Mutational analysis of a nanobody designed against a DUF1828 domain-containing protein

The target is a DUF1828 domain-containing protein, modelled with this sequence: MKKDEIELLGQAIGNYVAKSTKTIWVDKKTMQIATMMIDAYGDTVYVWVEEDGDHCRVSDGGRILFKLDPNEEDHELNETAEEIAVGSGYEFDEDHFEIYVDVDQQNLAQAVMKLAQLQVAISYLG

The starting nanobody, numbered sequentially along its chain, is: DVQLQASGGGSVQAGGSLRLSCVASQNIAEFARLGWYRQVPGSQRERVALIQKRFIFYAGSVEGRFTISRDNAKNSIYLQMNNLKPEDSAVYYCRAASGSSYWGQGTQVTVSS

Folding the sequences together gives this model.
């Protein structure tokens, strides 16, 4: 395969991701992102981005553990999810069962996509 | 010691609406999570709707039909239930949580076909 043909495929993949990503403001500072990723339940993976000055918080809102542990009683599951999140460079909020990270603008897209991947991975713990 | 008083249940025909209310004895703004749950005898209690921070989540079976809301001035949590179905029949419990969980006493919803 020629170098030009490979590069065109890479661009096509990137364009598909861009076209498949939907963004909407849910309030003055918070954007909801519908990613192209699908979790173990067959559901669209969402990520939220909240602006806070020169930083952004990238968060799952606690949605993945809301789905996996609806009774909030599976402490082993929650510990495993926390270990996976922390091992991937994310923070875990025990009060909201929320996976998040604070990043600057230049790292925002990477943090969104990595958190989407993390939600997919965690969804298979169920 | 937080007290939650649930009300607004009753009997209704399928397709009808009900609005549940839950009044707290303390300021509800202090709780990390506010929610409604339901239980049919012999089954596990299931989460119906949750408010945490600015996020609102619904069980798939009620999404689009139920709306959870809060009124901090009245220390109240609400569940507006529209287009009710017989499978929505259950005892509905409100919950407020911030480490410890506090539960309302429940209010019966009965939906006839």

The binding outcomes below rest on assessments of modelled interfaces, so structures and outcomes alike are computed rather than measured.

Trial 1 introduces F55Y in the nanobody's CDR2, and computed binding goes down. The mutation adds a hydroxyl to the aromatic ring. Neither design has a reliable placement on the target, so no contact explains the loss. The starting design remains the parent, the best design so far on which each trial is built.

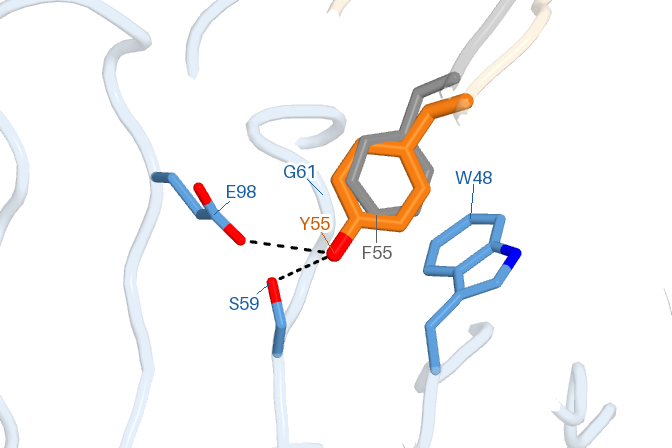
F55Y with target residues W48, S59, G61 and E98, showing the old side chain in gray, the new one in orange and the target residues in blue. In every panel, a dashed line is a polar contact in that particular model; the text follows the consensus of the predictions, so the two can differ.

In trial 2, R33K+F57Y is predicted to impair binding. Lysine keeps the positive charge in CDR1 but offers fewer hydrogen-bond donors, while tyrosine makes a CDR2 ring more polar. The binding geometry is uncertain, and this trial cannot separate the two effects.

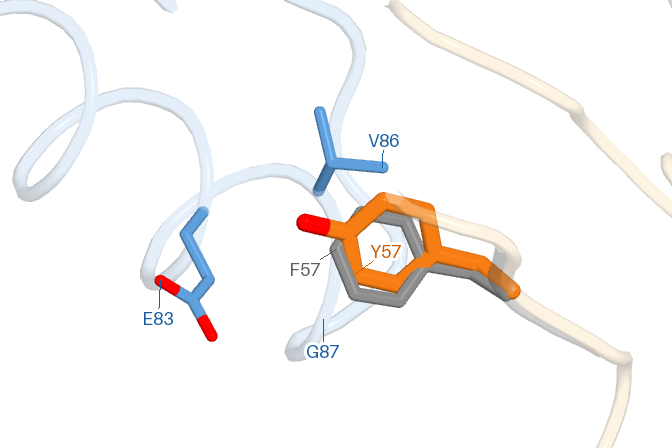
F57Y with target residues E83, V86 and G87, the parent overlaid on the new pose.

Trial 3 tests Q52N, which underperforms the parent in silico. This CDR2 side chain keeps its amide but becomes one methylene shorter. Reach may therefore matter, although no partner on the target can be assigned in either model.

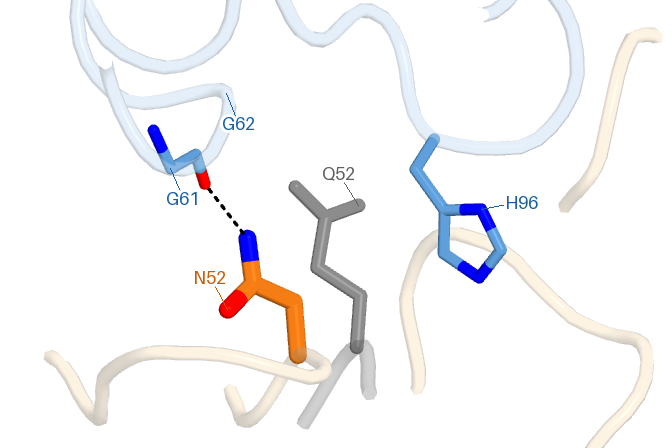
Q52N with target residues G61, G62 and H96.

With K53T, in trial 4, the nanobody is predicted to bind worse. A long, positively charged CDR2 side chain gives way to a short, neutral, branched one. Without a dependable pose, the effects of charge and shape cannot be told apart.

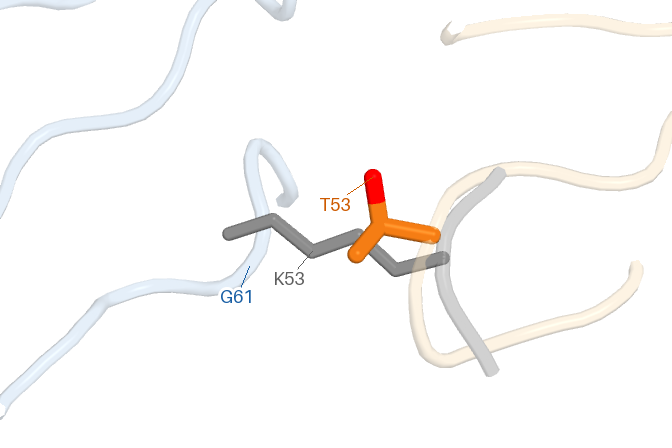
K53T with target residue G61, the parent overlaid on the new pose.

Trial 5 makes R54A in CDR2, and computed binding falls. Alanine removes most of the side chain along with its charge. A methyl group may be too small to be useful here, but neither model supplies trustworthy contacts to confirm this.

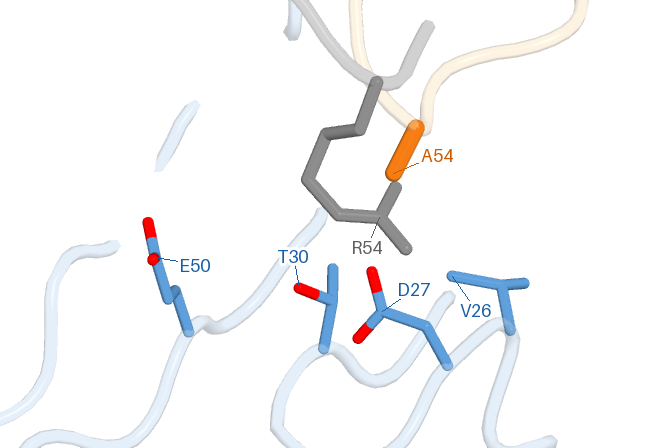
R54A with target residues V26, D27, T30 and E50.

F55I, in trial 6, is predicted to impair binding. Isoleucine is hydrophobic but lacks a flat ring, which suggests that nonpolar character alone is insufficient at this position. The nanobody's placement remains unresolved.

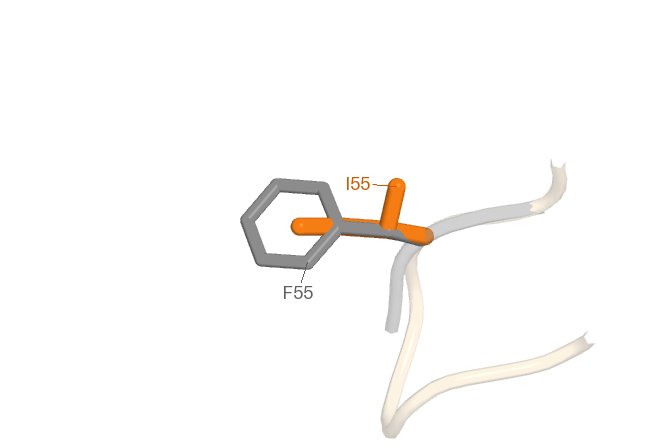
F55I with the parent overlaid on the new pose and no target residue near enough to draw.

Trial 7 examines F57Y alone, and computed binding goes down. The added hydroxyl is thus unfavorable even without R33K, for reasons the uncertain poses do not reveal.

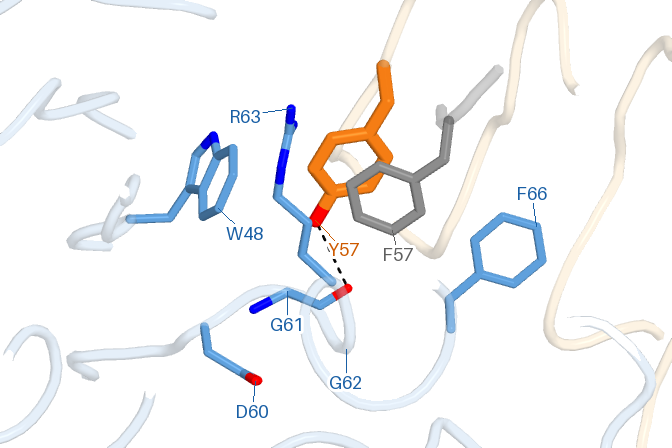
F57Y with target residues including W48, G62, R63 and F66.

The F55N variant of trial 8 underperforms in silico. A small polar amide replaces the phenyl ring. No contacts can be assigned, but the result fits a preference for phenylalanine inferred from F55Y and F55I.

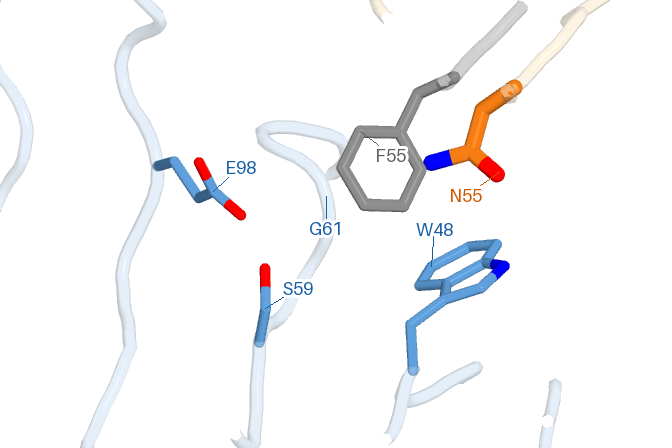
F55N with target residues W48, S59, G61 and E98.

Trial 9 combines F55S+R95I, and the design is predicted to bind worse. The pair removes an aromatic ring from CDR2 and a positive charge from CDR3. Either could contribute, and there is no settled interface to help decide.

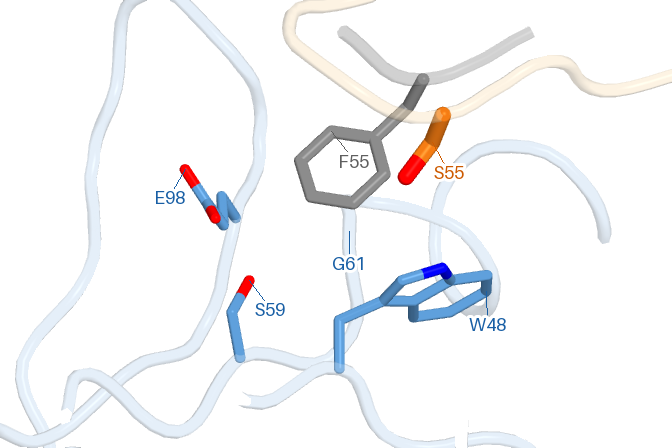
F55S with target residues W48, S59, G61 and E98.

In trial 10, F57V lowers computed binding. Valine offers a smaller, branched hydrophobic surface. The ring's size or shape may matter, though this inference rests on chemistry alone because the docking is ambiguous.

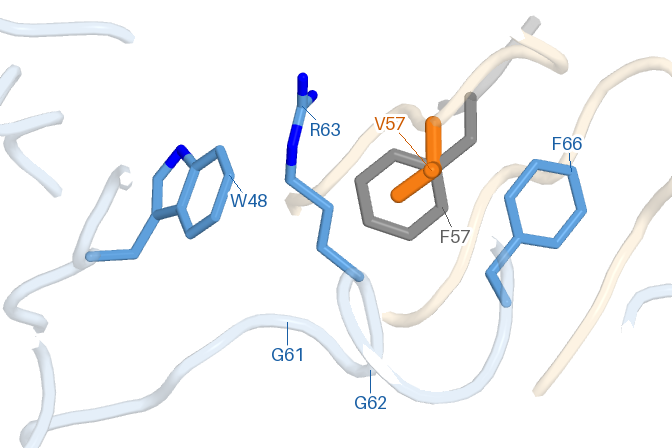
F57V with target residues including W48, G62, R63 and F66.

Trial 11 introduces F55M+F57W, which is predicted to impair binding. Both positions stay hydrophobic, with one becoming flexible and the other bulkier. The loss cannot be traced to one mutation or to a particular contact.

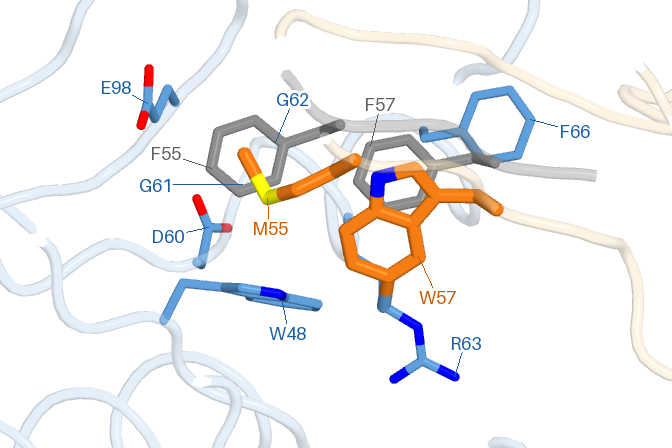
F55M+F57W with target residues including W48, R63, F66 and E98.

Trial 12 isolates F57W, which also underperforms in silico. The pose is still undefined, but a larger ring, a hydroxylated ring and a smaller aliphatic group have now each fallen short, suggesting a narrow preference for phenylalanine at position 57.

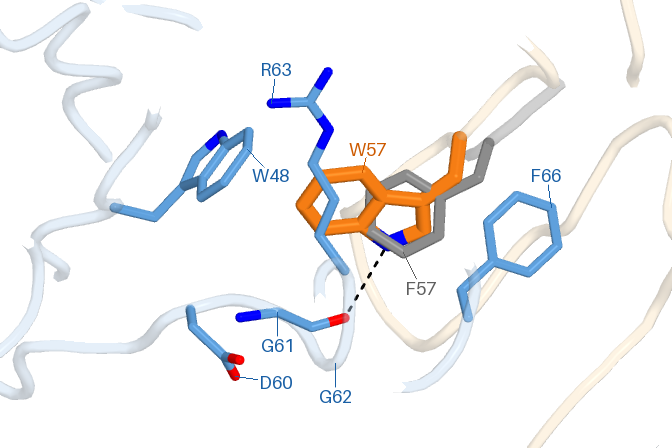
F57W with target residues including W48, G62, R63 and F66.

With F57R+Y58L, in trial 13, computed binding drops. Two adjacent CDR2 aromatic residues become one charged and one aliphatic. This agrees with the other results at position 57, but Y58L may share responsibility, and the models offer no firm structural explanation.

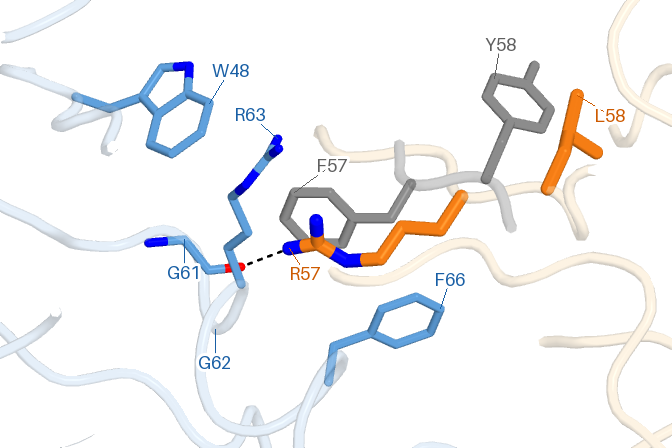
F57R+Y58L with target residues including W48, G62, R63 and F66.

Trial 14 tests R33Y, and the nanobody is predicted to bind worse. A neutral phenol replaces the charged guanidinium group in CDR1. Arginine's charge or hydrogen bonding may be useful, although neither pose is reliable enough to identify a partner.

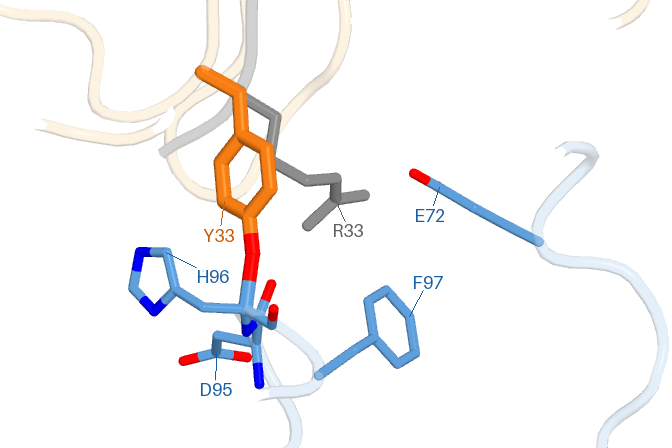
R33Y with target residues E72, D95, H96 and F97.

In trial 15, F55S alone sends computed binding down. Exchanging the ring for a small polar group is therefore unfavorable without R95I as well, again with no interpretable contacts. The starting design is still the parent.

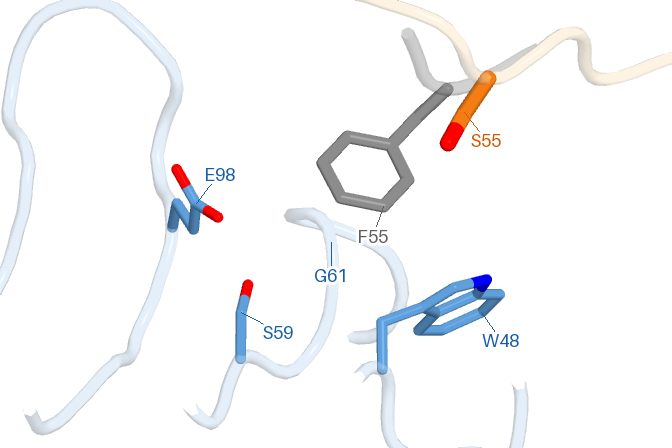
F55S with target residues W48, S59, G61 and E98.

Trial 16 makes R54Y, and computed binding goes up. Whereas the parent with R54 has no dependable placement, nanobody Y54 rests against target T30, W48 and G61 and forms a hydrogen bond with target E50. Tyrosine plausibly suits this patch of strand and loop because it combines a broad packing surface with a hydroxyl that can donate to a carboxylate. Together with R54A, this suggests that the position benefits from a substantial side chain of the appropriate shape and does not require positive charge. The R54Y design becomes the parent.

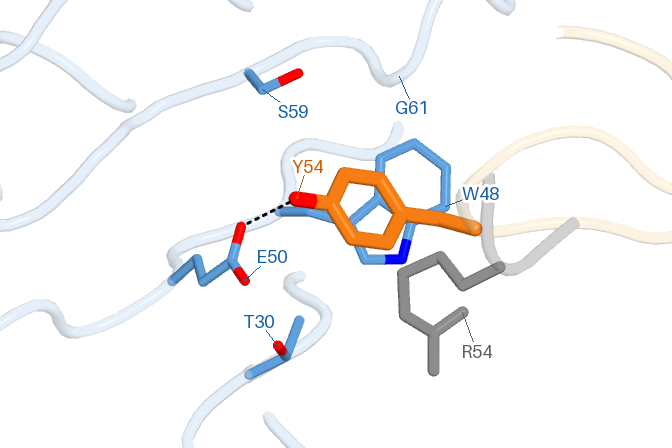
R54Y with target residues T30, W48, E50, S59 and G61, the previous design overlaid on the new pose.

Trial 17 adds Y58F+S101A, which is predicted to improve binding by a large margin. Each mutation removes a hydroxyl. Position 58, in CDR2, has no persistent contact with the target before or after. In CDR3, S101 likewise has none, and A101 only grazes target E72, so direct contacts do not explain the gain. New hydrogen bonds appear elsewhere: nanobody R33 reaches the backbone of target D69, framework Y37 engages target N71, and nanobody R95 reaches the backbone of that same asparagine. The mutations may act indirectly, helping the nanobody settle against this target loop. Neither is tested alone, so the credit belongs to the pair, and both are carried forward.

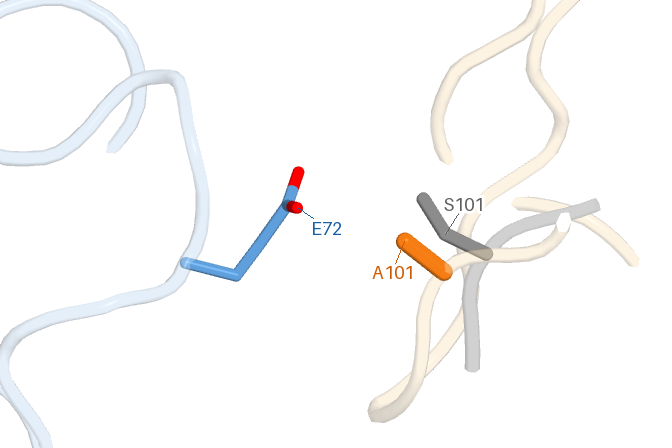
S101A with target residue E72.

In trial 18, G99K outperforms the parent in silico. G99, in CDR3, makes a backbone-to-backbone hydrogen bond with target D95. K99 instead lies against target E94 and D95 and forms a salt bridge with E94. A long, positively charged side chain probably suits this acidic loop by providing packing and charge pairing that glycine cannot. Elsewhere, nanobody Q52 exchanges a hydrogen bond to the backbone of target G62 for one to the backbone of target H96, and nanobody R95 loses its bond to the target N71 backbone. The new interactions appear to outweigh those given up, and the mutation is kept.

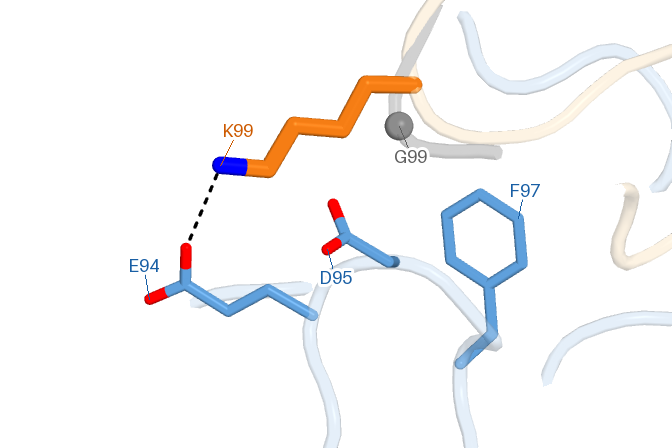
G99K with target residues E94, D95 and F97.

The best design overall carries R54Y+Y58F+G99K+S101A, has a confidently modelled interface and is predicted to bind far better than the starting nanobody. Its sequence is: DVQLQASGGGSVQAGGSLRLSCVASQNIAEFARLGWYRQVPGSQRERVALIQKYFIFFAGSVEGRFTISRDNAKNSIYLQMNNLKPEDSAVYYCRAASKSAYWGQGTQVTVSS

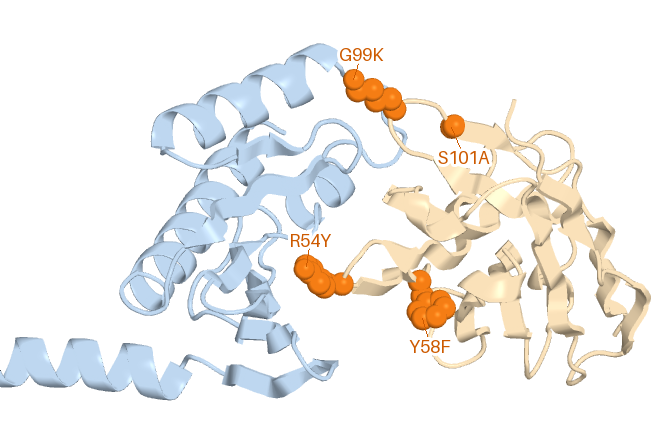
The whole final complex, with the target in pale blue, the nanobody in pale orange and the side chains that differ from the start as orange spheres.

Against this target, the predictions favor an aromatic CDR2 accompanied by basic side chains that meet the target's glutamates. Nanobody position 54 favors tyrosine, which packs against target T30, W48 and G61 while bonding to E50. Nanobody L50, F55 and F57 gather around target F66, with F55 also covering target G62 and R63. Phenylalanine is preferred at both 55 and 57 over every replacement tried, although those comparisons come from the starting background, where the pose is uncertain.

The modelled salt bridges join nanobody R33 and R95 to target E72, nanobody K53 to target E98, and nanobody K99 to target E94. Hydrogen bonds to the target's loops complete the pattern. Nanobody R33 reaches the backbone of target D69 and P70, Q52 that of target G61 and H96, and S98 that of target D95, while framework Y37 and R47 engage target N71. Nanobody A32 adds packing against target H96 and F97. Alongside these contacts, the predictions strongly favor nanobody F58 and A101 as a pair, despite their minimal contact with the target.

The predictions argue against shortening nanobody Q52, exchanging R33 for tyrosine or K53 for threonine, trimming position 54 to alanine, and replacing F55 or F57, even with another aromatic residue.